Ranking minibinder variants against a Peptidase C39 domain-containing protein from Pseudomonadota

Target sequence: MGTMITKAVLSIFTATLCLAAAPAPAQTPQPFRSLKEIRERGVVMQQWESSCAAAAVATVLTYGFNDPVSERLAAARMLELTAPAKVKARGGFSLLDLQHFVTGRGYRGSAYQHLGFDDLRVFHAPIVPINQHGYNHYVVFNGVTGDRVLLADPAFGNRTLSIAGFTAVWMEGMAFVVTRPPSP

Starting binder: MTIFDGNIATVSVPKTPTLKLVGVLNLDTGKLELYIGPMDDPDNLDPIQDKDDRYAATDAVLDFIFGR

Co-folded model of the target and the binder:
Amino acid sequence: MGTMITKAVLSIFTATLCLAAAPAPAQTPQPFRSLKEIRERGVVMQQWESSCAAAAVATVLTYGFNDPVSERLAAARMLELTAPAKVKARGGFSLLDLQHFVTGRGYRGSAYQHLGFDDLRVFHAPIVPINQHGYNHYVVFNGVTGDRVLLADPAFGNRTLSIAGFTAVWMEGMAFVVTRPPSP
Amino acid sequence: MTIFDGNIATVSVPKTPTLKLVGVLNLDTGKLELYIGPMDDPDNLDPIQDKDDRYAATDAVLDFIFGR
């Protein structure tokens, strides 16, 4: 009785051991995708509580400008440009920190205030501050489809809001826009 | 683990039971130095050469600055 159950268990684990000898899933050409992976497609997700601005700018550069930038790279570089003690005390990066970072990578960063919604729609992937449920947060505005605003949110991935819902949380009509300078 | 000496934050994380990764961050300038060494020998640290180890040490520093 116990011997037969033990043999069956060992046979199952032996089959598992055969898979370990050939880590085929790690070498399989077919990517496995979950609902989480689909929601996060095209978004650099924030790994830390107060790092959303670094993840947002990494999203814009990686997917909007085909310039691969990780959140780690953006955050570490901005900490060299703005004293870490100041960033920690403030609870995150500012739009000026973003401007210094993108300028150092050869882009132009422009900060705007008091924009209307239609002003925002003409920019390519602007980074906007929102306040949702009392929390200040940076997200990437990826346009409008029908009556839905498309957001790349470093905390939640791709999501949408109604235009009215977005306008209600959008802080001060502010946006940060990255552009390439003209070629000589 | 984070230790302070003036404006210097030293952040350590284990890599293995016997090795640690160490980030030394100047809180005023942002200068960051990354080291690897024995878990219990503070005088035997070498600069990290391995890219994945550099990323892990950097992430430990970012955990301290930004929170998990």
């Amino acid at each position: 009785m116990g011997t037969m159950i033990t043999k069956a268990v060992l046979s199952i684990f032996t089959a598992t051991l055969c898979l370990a000898a050939a880590p085929a899933p790690a070498q399989t050409p077919q990517p496995f995708r979950s609902l989480k992976e689909i929601r996060e497609r095209g978004v650099v997700m924030q790994q830390w509580e107060s790092s959303c601005a670094a993840a947002a700018v990494a999203t814009v550069l990686t997917y909007g400008f085909n310039d691969p930038v990780s959140e780690r790279l953006a955050a570490a570089r901005m900490l060299e440009l703005t004293a870490p003690a100041k960033v920690k005390a403030r609870g995150g990066f500012s739009l000026l920190d973003l401007q210094h970072f993108v300028t150092g990578r050869g882009y132009r960063g422009s900060a705007y205030q008091h924009l209307g919604f239609d002003d925002l729609r003409v920019f390519h992937a602007p980074i906007v501050p929102i306040n949702q449920h009392g929390y200040n947060h940076y997200v990437v505005f990826n346009g409008v489809t029908g009556d839905r605003v498309l957001l790349a949110d470093p905390a939640f991935g791709n999501r949408t809001l109604s235009i009215a819902g977005f306008t209600a949380v959008w802080m001060e009509g502010m946006a940060f826009v990255v552009t390439r300078p003209p070629s000589p | 683990m984070t230790i302070f000496d003036g404006n210097i934050a030293t952040v350590s994380v284990p890599k293995t039971p016997t090795l640690k990764l160490v980030g030394v961050l100047n809180l005023d300038t942002g200068k960051l130095e990354l080291y690897i060494g024995p878990m219990d020998d503070p005088d035997n640290l070498d600069p990290i050469q391995d890219k994945d180890d550099r990323y892990a040490a950097t992430d430990a520093v970012l955990d301290f600055i930004f929170g998990r």

Every structure and binding outcome here comes from prediction, and none has been measured.

1. The first variant changes V to K at position 24 of the binder, and it comes out ahead of the start in the prediction. Neither side chain keeps a steady contact with the target from this spot on strand 3, so the contacts don't explain the gain. K24 is carried forward in the running best.

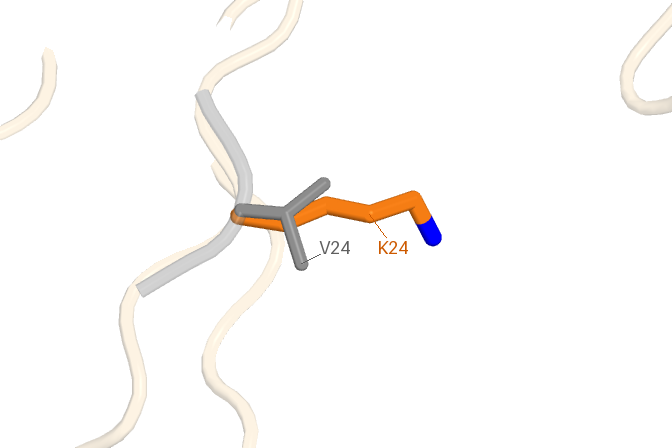
V to K at position 24, with the old side chain gray and the new one orange; target residues, blue in these close-ups, are too distant to appear here. Throughout, dashed lines are the polar contacts of just the one model drawn; only those that persist from model to model count as bonds in the text.

2. Combining G to W at position 30, Y to E at position 55 and G to R at position 67 puts the design far behind in the prediction. In the running best, the binder's G30 on strand 4 grazes target L79, E80 and P84, its helix residue Y55 rests against target R72, and its loop residue G67 shares a backbone hydrogen bond with target E49. The variant has no reliable bound model. Bulky replacements for the glycines could crowd the interface, but no single mutation can be blamed.

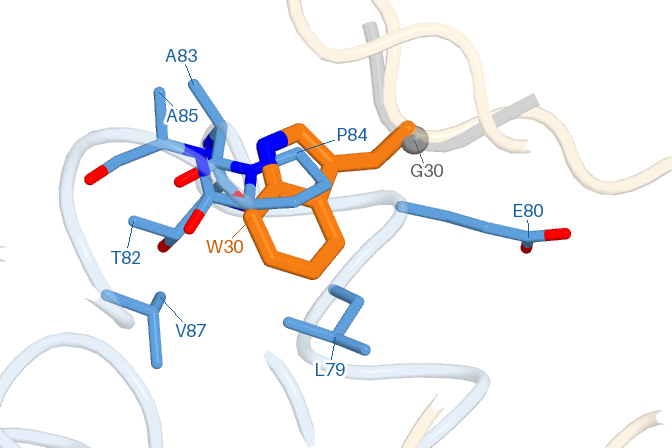
G to W at position 30, overlaid on the earlier pose near target L79, E80 and P84.

3. With Y to N at position 55, I to V at position 65 and R to Q at position 68, the prediction is about level. On the binder's helix, N55 still meets target R72 and adds a hydrogen bond to it involving the backbone, while the shorter V65 keeps target L79 but loses K88. The binder's last residue lets go of target W48, and its D59 and F66 also shed contacts. Gains and losses may offset each other, and the running best stays.

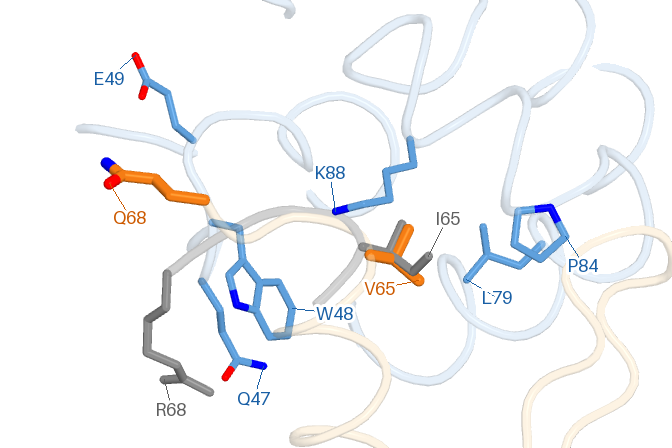
I to V at position 65 and R to Q at position 68, with target W48, L79 and K88.

4. L to P at position 27 comes out far behind. The backbone of this binder loop residue had been hydrogen bonded to that of target A85, and with proline the binder cannot be placed with confidence. Proline lacks an amide hydrogen and restricts backbone shape, either of which could spoil that pairing.

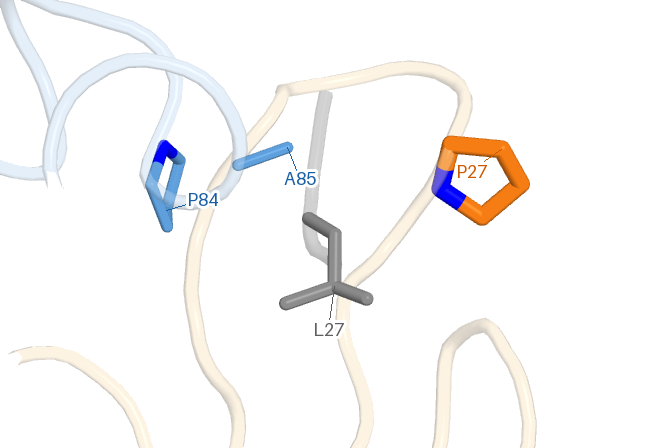
L to P at position 27, superimposed on the earlier pose beside target P84 and A85.

5. This variant carries D to W at position 28, D to E at position 63 and F to N at position 66, and it trails by a wide margin. Beforehand, the binder's loop residue D28 only brushes target A83 and P84, and its helix residue D63 hydrogen bonds to target W48. Binder F66 nestles among target W48, S50, S51, L79, V87 and F93. No dependable complex emerges for the variant. A small polar asparagine in that largely hydrophobic pocket is a plausible cause, though it isn't tested alone.

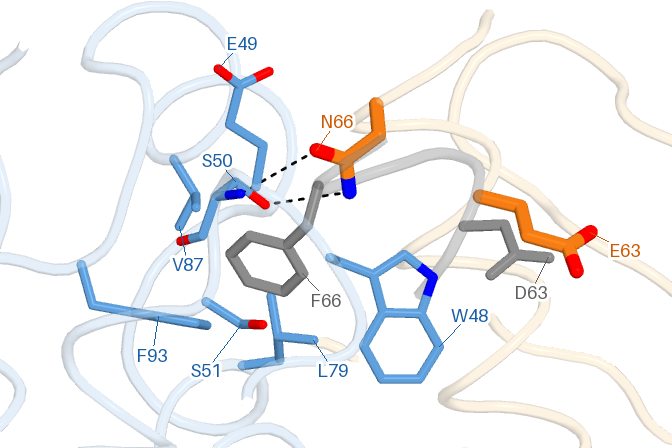
F to N at position 66 and D to E at position 63, with target W48, S50, L79 and F93.

6. L to F at position 25, L to F at position 62 and I to V at position 65 together come out ahead in the prediction. On strand 3, binder F25 keeps target P84 and adds L79. On the helix, binder F62 keeps target W48, R72 and A75 and extends to A76 and L79, while binder V65 holds target L79 but gives up K88. The binder's F66 trades target V87 for A75. The larger rings may fill the space around target L79 better, though this variant cannot divide the credit. All three mutations enter the running best.

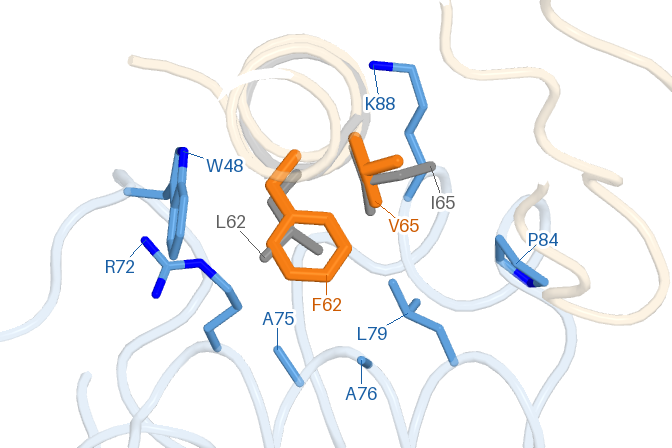
L to F at position 62 and I to V at position 65, with target W48, R72, A75, A76, L79 and K88.

7. D to E at position 63 leaves the prediction essentially unchanged. The longer acid loses the hydrogen bond to target W48 and only skims that residue, while binder T58, D59 and V65 lose their packing against target R72, W48 and L79, respectively. The hydrogen bond therefore seems dispensable, though the running best keeps D63.

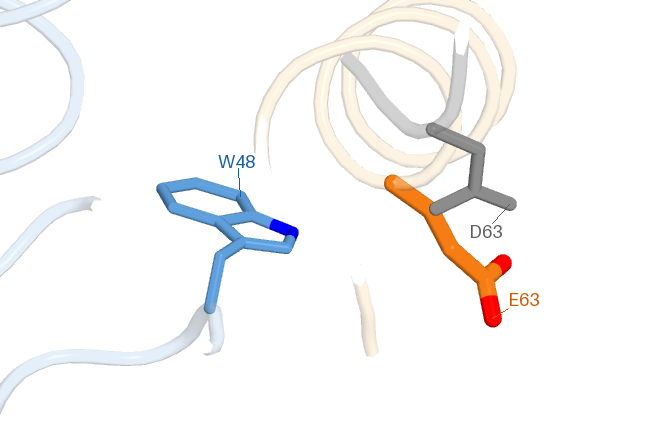
D to E at position 63, next to target W48.

8. Changing N to I at position 26, D to Y at position 59 and F to M at position 66 drops the design far behind. In the running best, binder N26 on strand 3 hardly reaches target P84, whereas binder D59 lies against target W48 and forms a salt bridge with target R72. The variant yields no trustworthy placement. Tyrosine removes the charge needed for that bridge and methionine removes the ring from the pocket, so either could contribute.

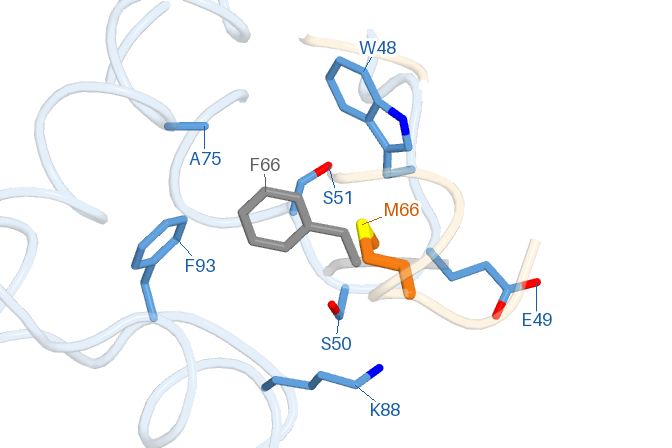
F to M at position 66, laid over the earlier pose among target W48, S50, A75 and F93.

9. F to I at position 66, on its own, lands far behind in the prediction. The phenylalanine, at the end of the binder's helix, contacts target W48, S51, A75, L79 and F93 while its backbone hydrogen bonds to target S50. With isoleucine, the bound arrangement is uncertain. Hydrophobicity alone appears insufficient, perhaps because a shorter, branched side chain cannot fill the space of a flat ring.

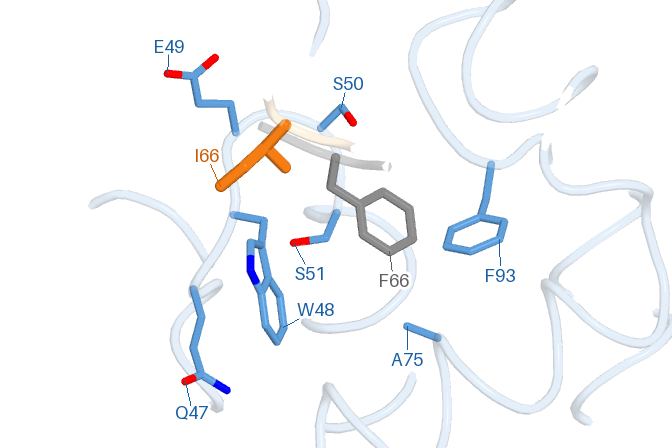
F to I at position 66, overlaid on the earlier pose with target W48, S50, S51 and F93.

10. F to Y at position 66 also falls a long way behind. There is no credible bound model to compare with phenylalanine's contacts around target W48 and F93. Tyrosine adds only a hydroxyl, which suggests that the pocket lacks either room or a hydrogen bonding partner for it. Together with the other replacements here, this points to a close fit for phenylalanine, which stays.

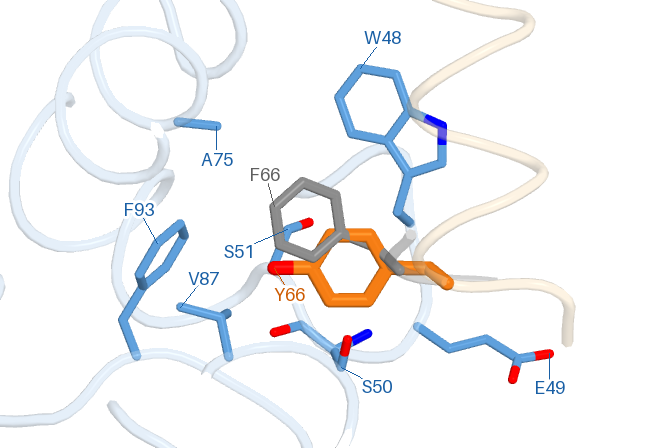
F to Y at position 66, placed on the earlier pose with target W48, A75, V87 and F93.

11. F to V at position 4 moves ahead in the prediction. This strand 1 position has no lasting contact with the target before or after, so the interface offers no explanation. V4 joins the running best.

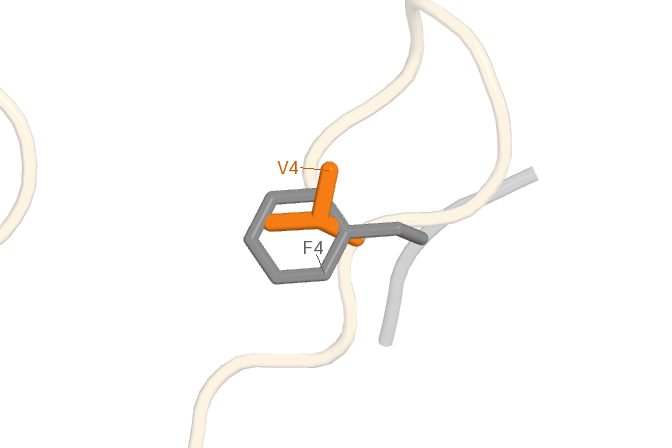
F to V at position 4, with no target residue near enough to draw.

12. F to L at position 62, restoring the starting residue, comes out far behind. Leucine still touches target W48 and R72 but misses A75, A76 and L79. Elsewhere, binder L27 loses its backbone bond to target A85, and binder F64 loses both its hydrogen bond and its packing with target K88. The ring's reach along the target helix may help seat the whole binder, and F62 is retained.

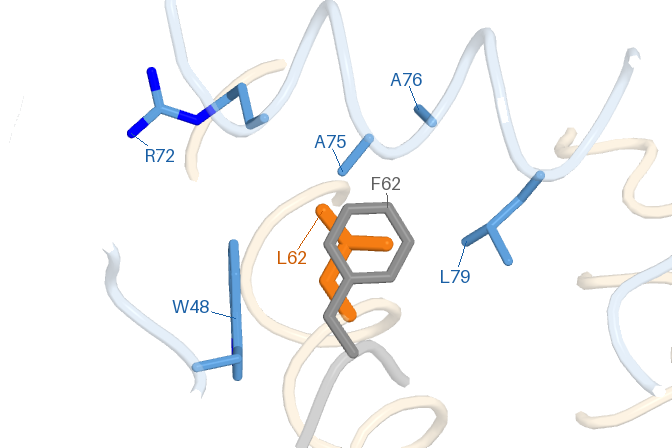
F to L at position 62, facing target W48, R72, A75, A76 and L79.

13. F to L at position 25, also restoring the starting residue, comes out ahead and becomes the running best. Leucine stays against target P84 and gives up L79. The lost contact doesn't explain the gain, but the result suggests that F25 was not what helped variant 6.

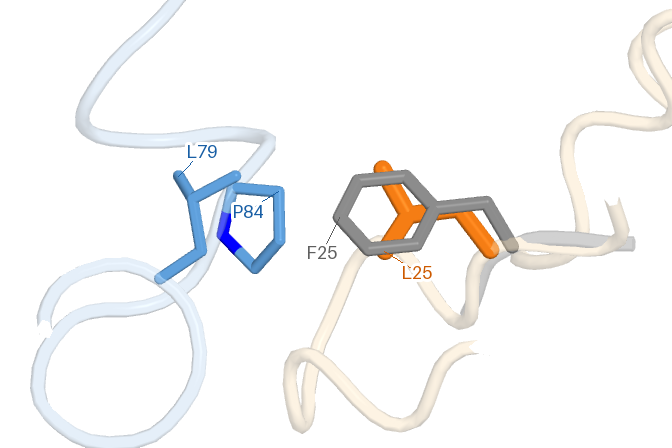
F to L at position 25, beside target L79 and P84.

14. V to I at position 65 roughly ties with the running best. Both side chains lean on target L79, and the extra carbon picks up no new partner. Either branched residue seems adequate, and V65 remains.

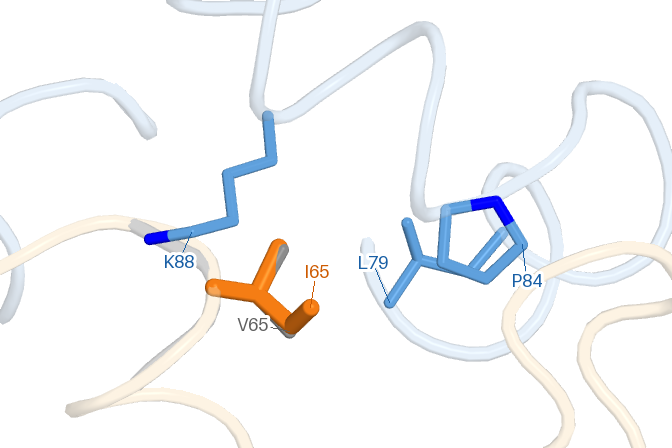
V to I at position 65, with target L79, P84 and K88.

15. F to I at position 62 finishes far behind in the prediction. Like leucine, isoleucine keeps target W48 and R72 but loses A75, A76 and L79. Binder F66 also loses its backbone hydrogen bonds to target E49 and S50. New packing of binder V65 against target K88, and of binder F66 against target V87, apparently cannot compensate. Again, a smaller aliphatic side chain seems unable to span the surface that the ring covers.

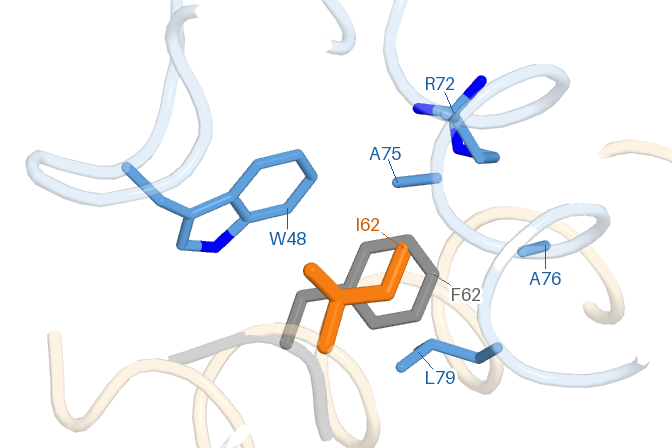
F to I at position 62, with target W48, R72, A75, A76 and L79.

The overall best is variant 13, which comes out far ahead of the start and has a confidently predicted interface. It carries F to V at position 4, V to K at position 24, L to F at position 62 and I to V at position 65.

Final binder: MTIVDGNIATVSVPKTPTLKLVGKLNLDTGKLELYIGPMDDPDNLDPIQDKDDRYAATDAVFDFVFGR

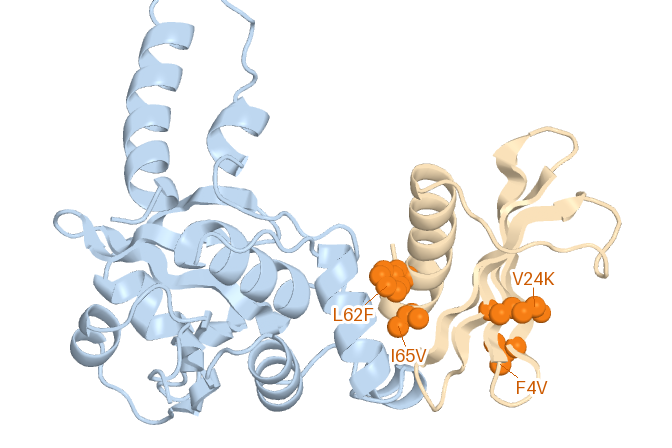
The whole final complex, with the target pale blue, the binder pale orange and side chains that differ from the start as orange spheres.

Against this target, the predictions favor two phenylalanines on the binder's helix. F62 stretches from target W48 and R72 to A75, A76 and L79, and F66 occupies the pocket lined by target W48, L79 and F93. Around them, the favored design makes backbone hydrogen bonds from binder L27 to target A85, binder F64 to target K88, and binder F66 and G67 to the target's E49 and S50 loop. It also keeps the acidic binder D59 opposite target R72, although that salt bridge is never tested alone.

Elsewhere on the binder, the predictions prefer leucine to phenylalanine at position 25, and accept valine or isoleucine at 65 and either acid at 63. They also favor V4 and K24, for reasons the contacts don't reveal. They argue against proline at 27, leucine or isoleucine at 62, and replacing F66, even with something as similar as tyrosine.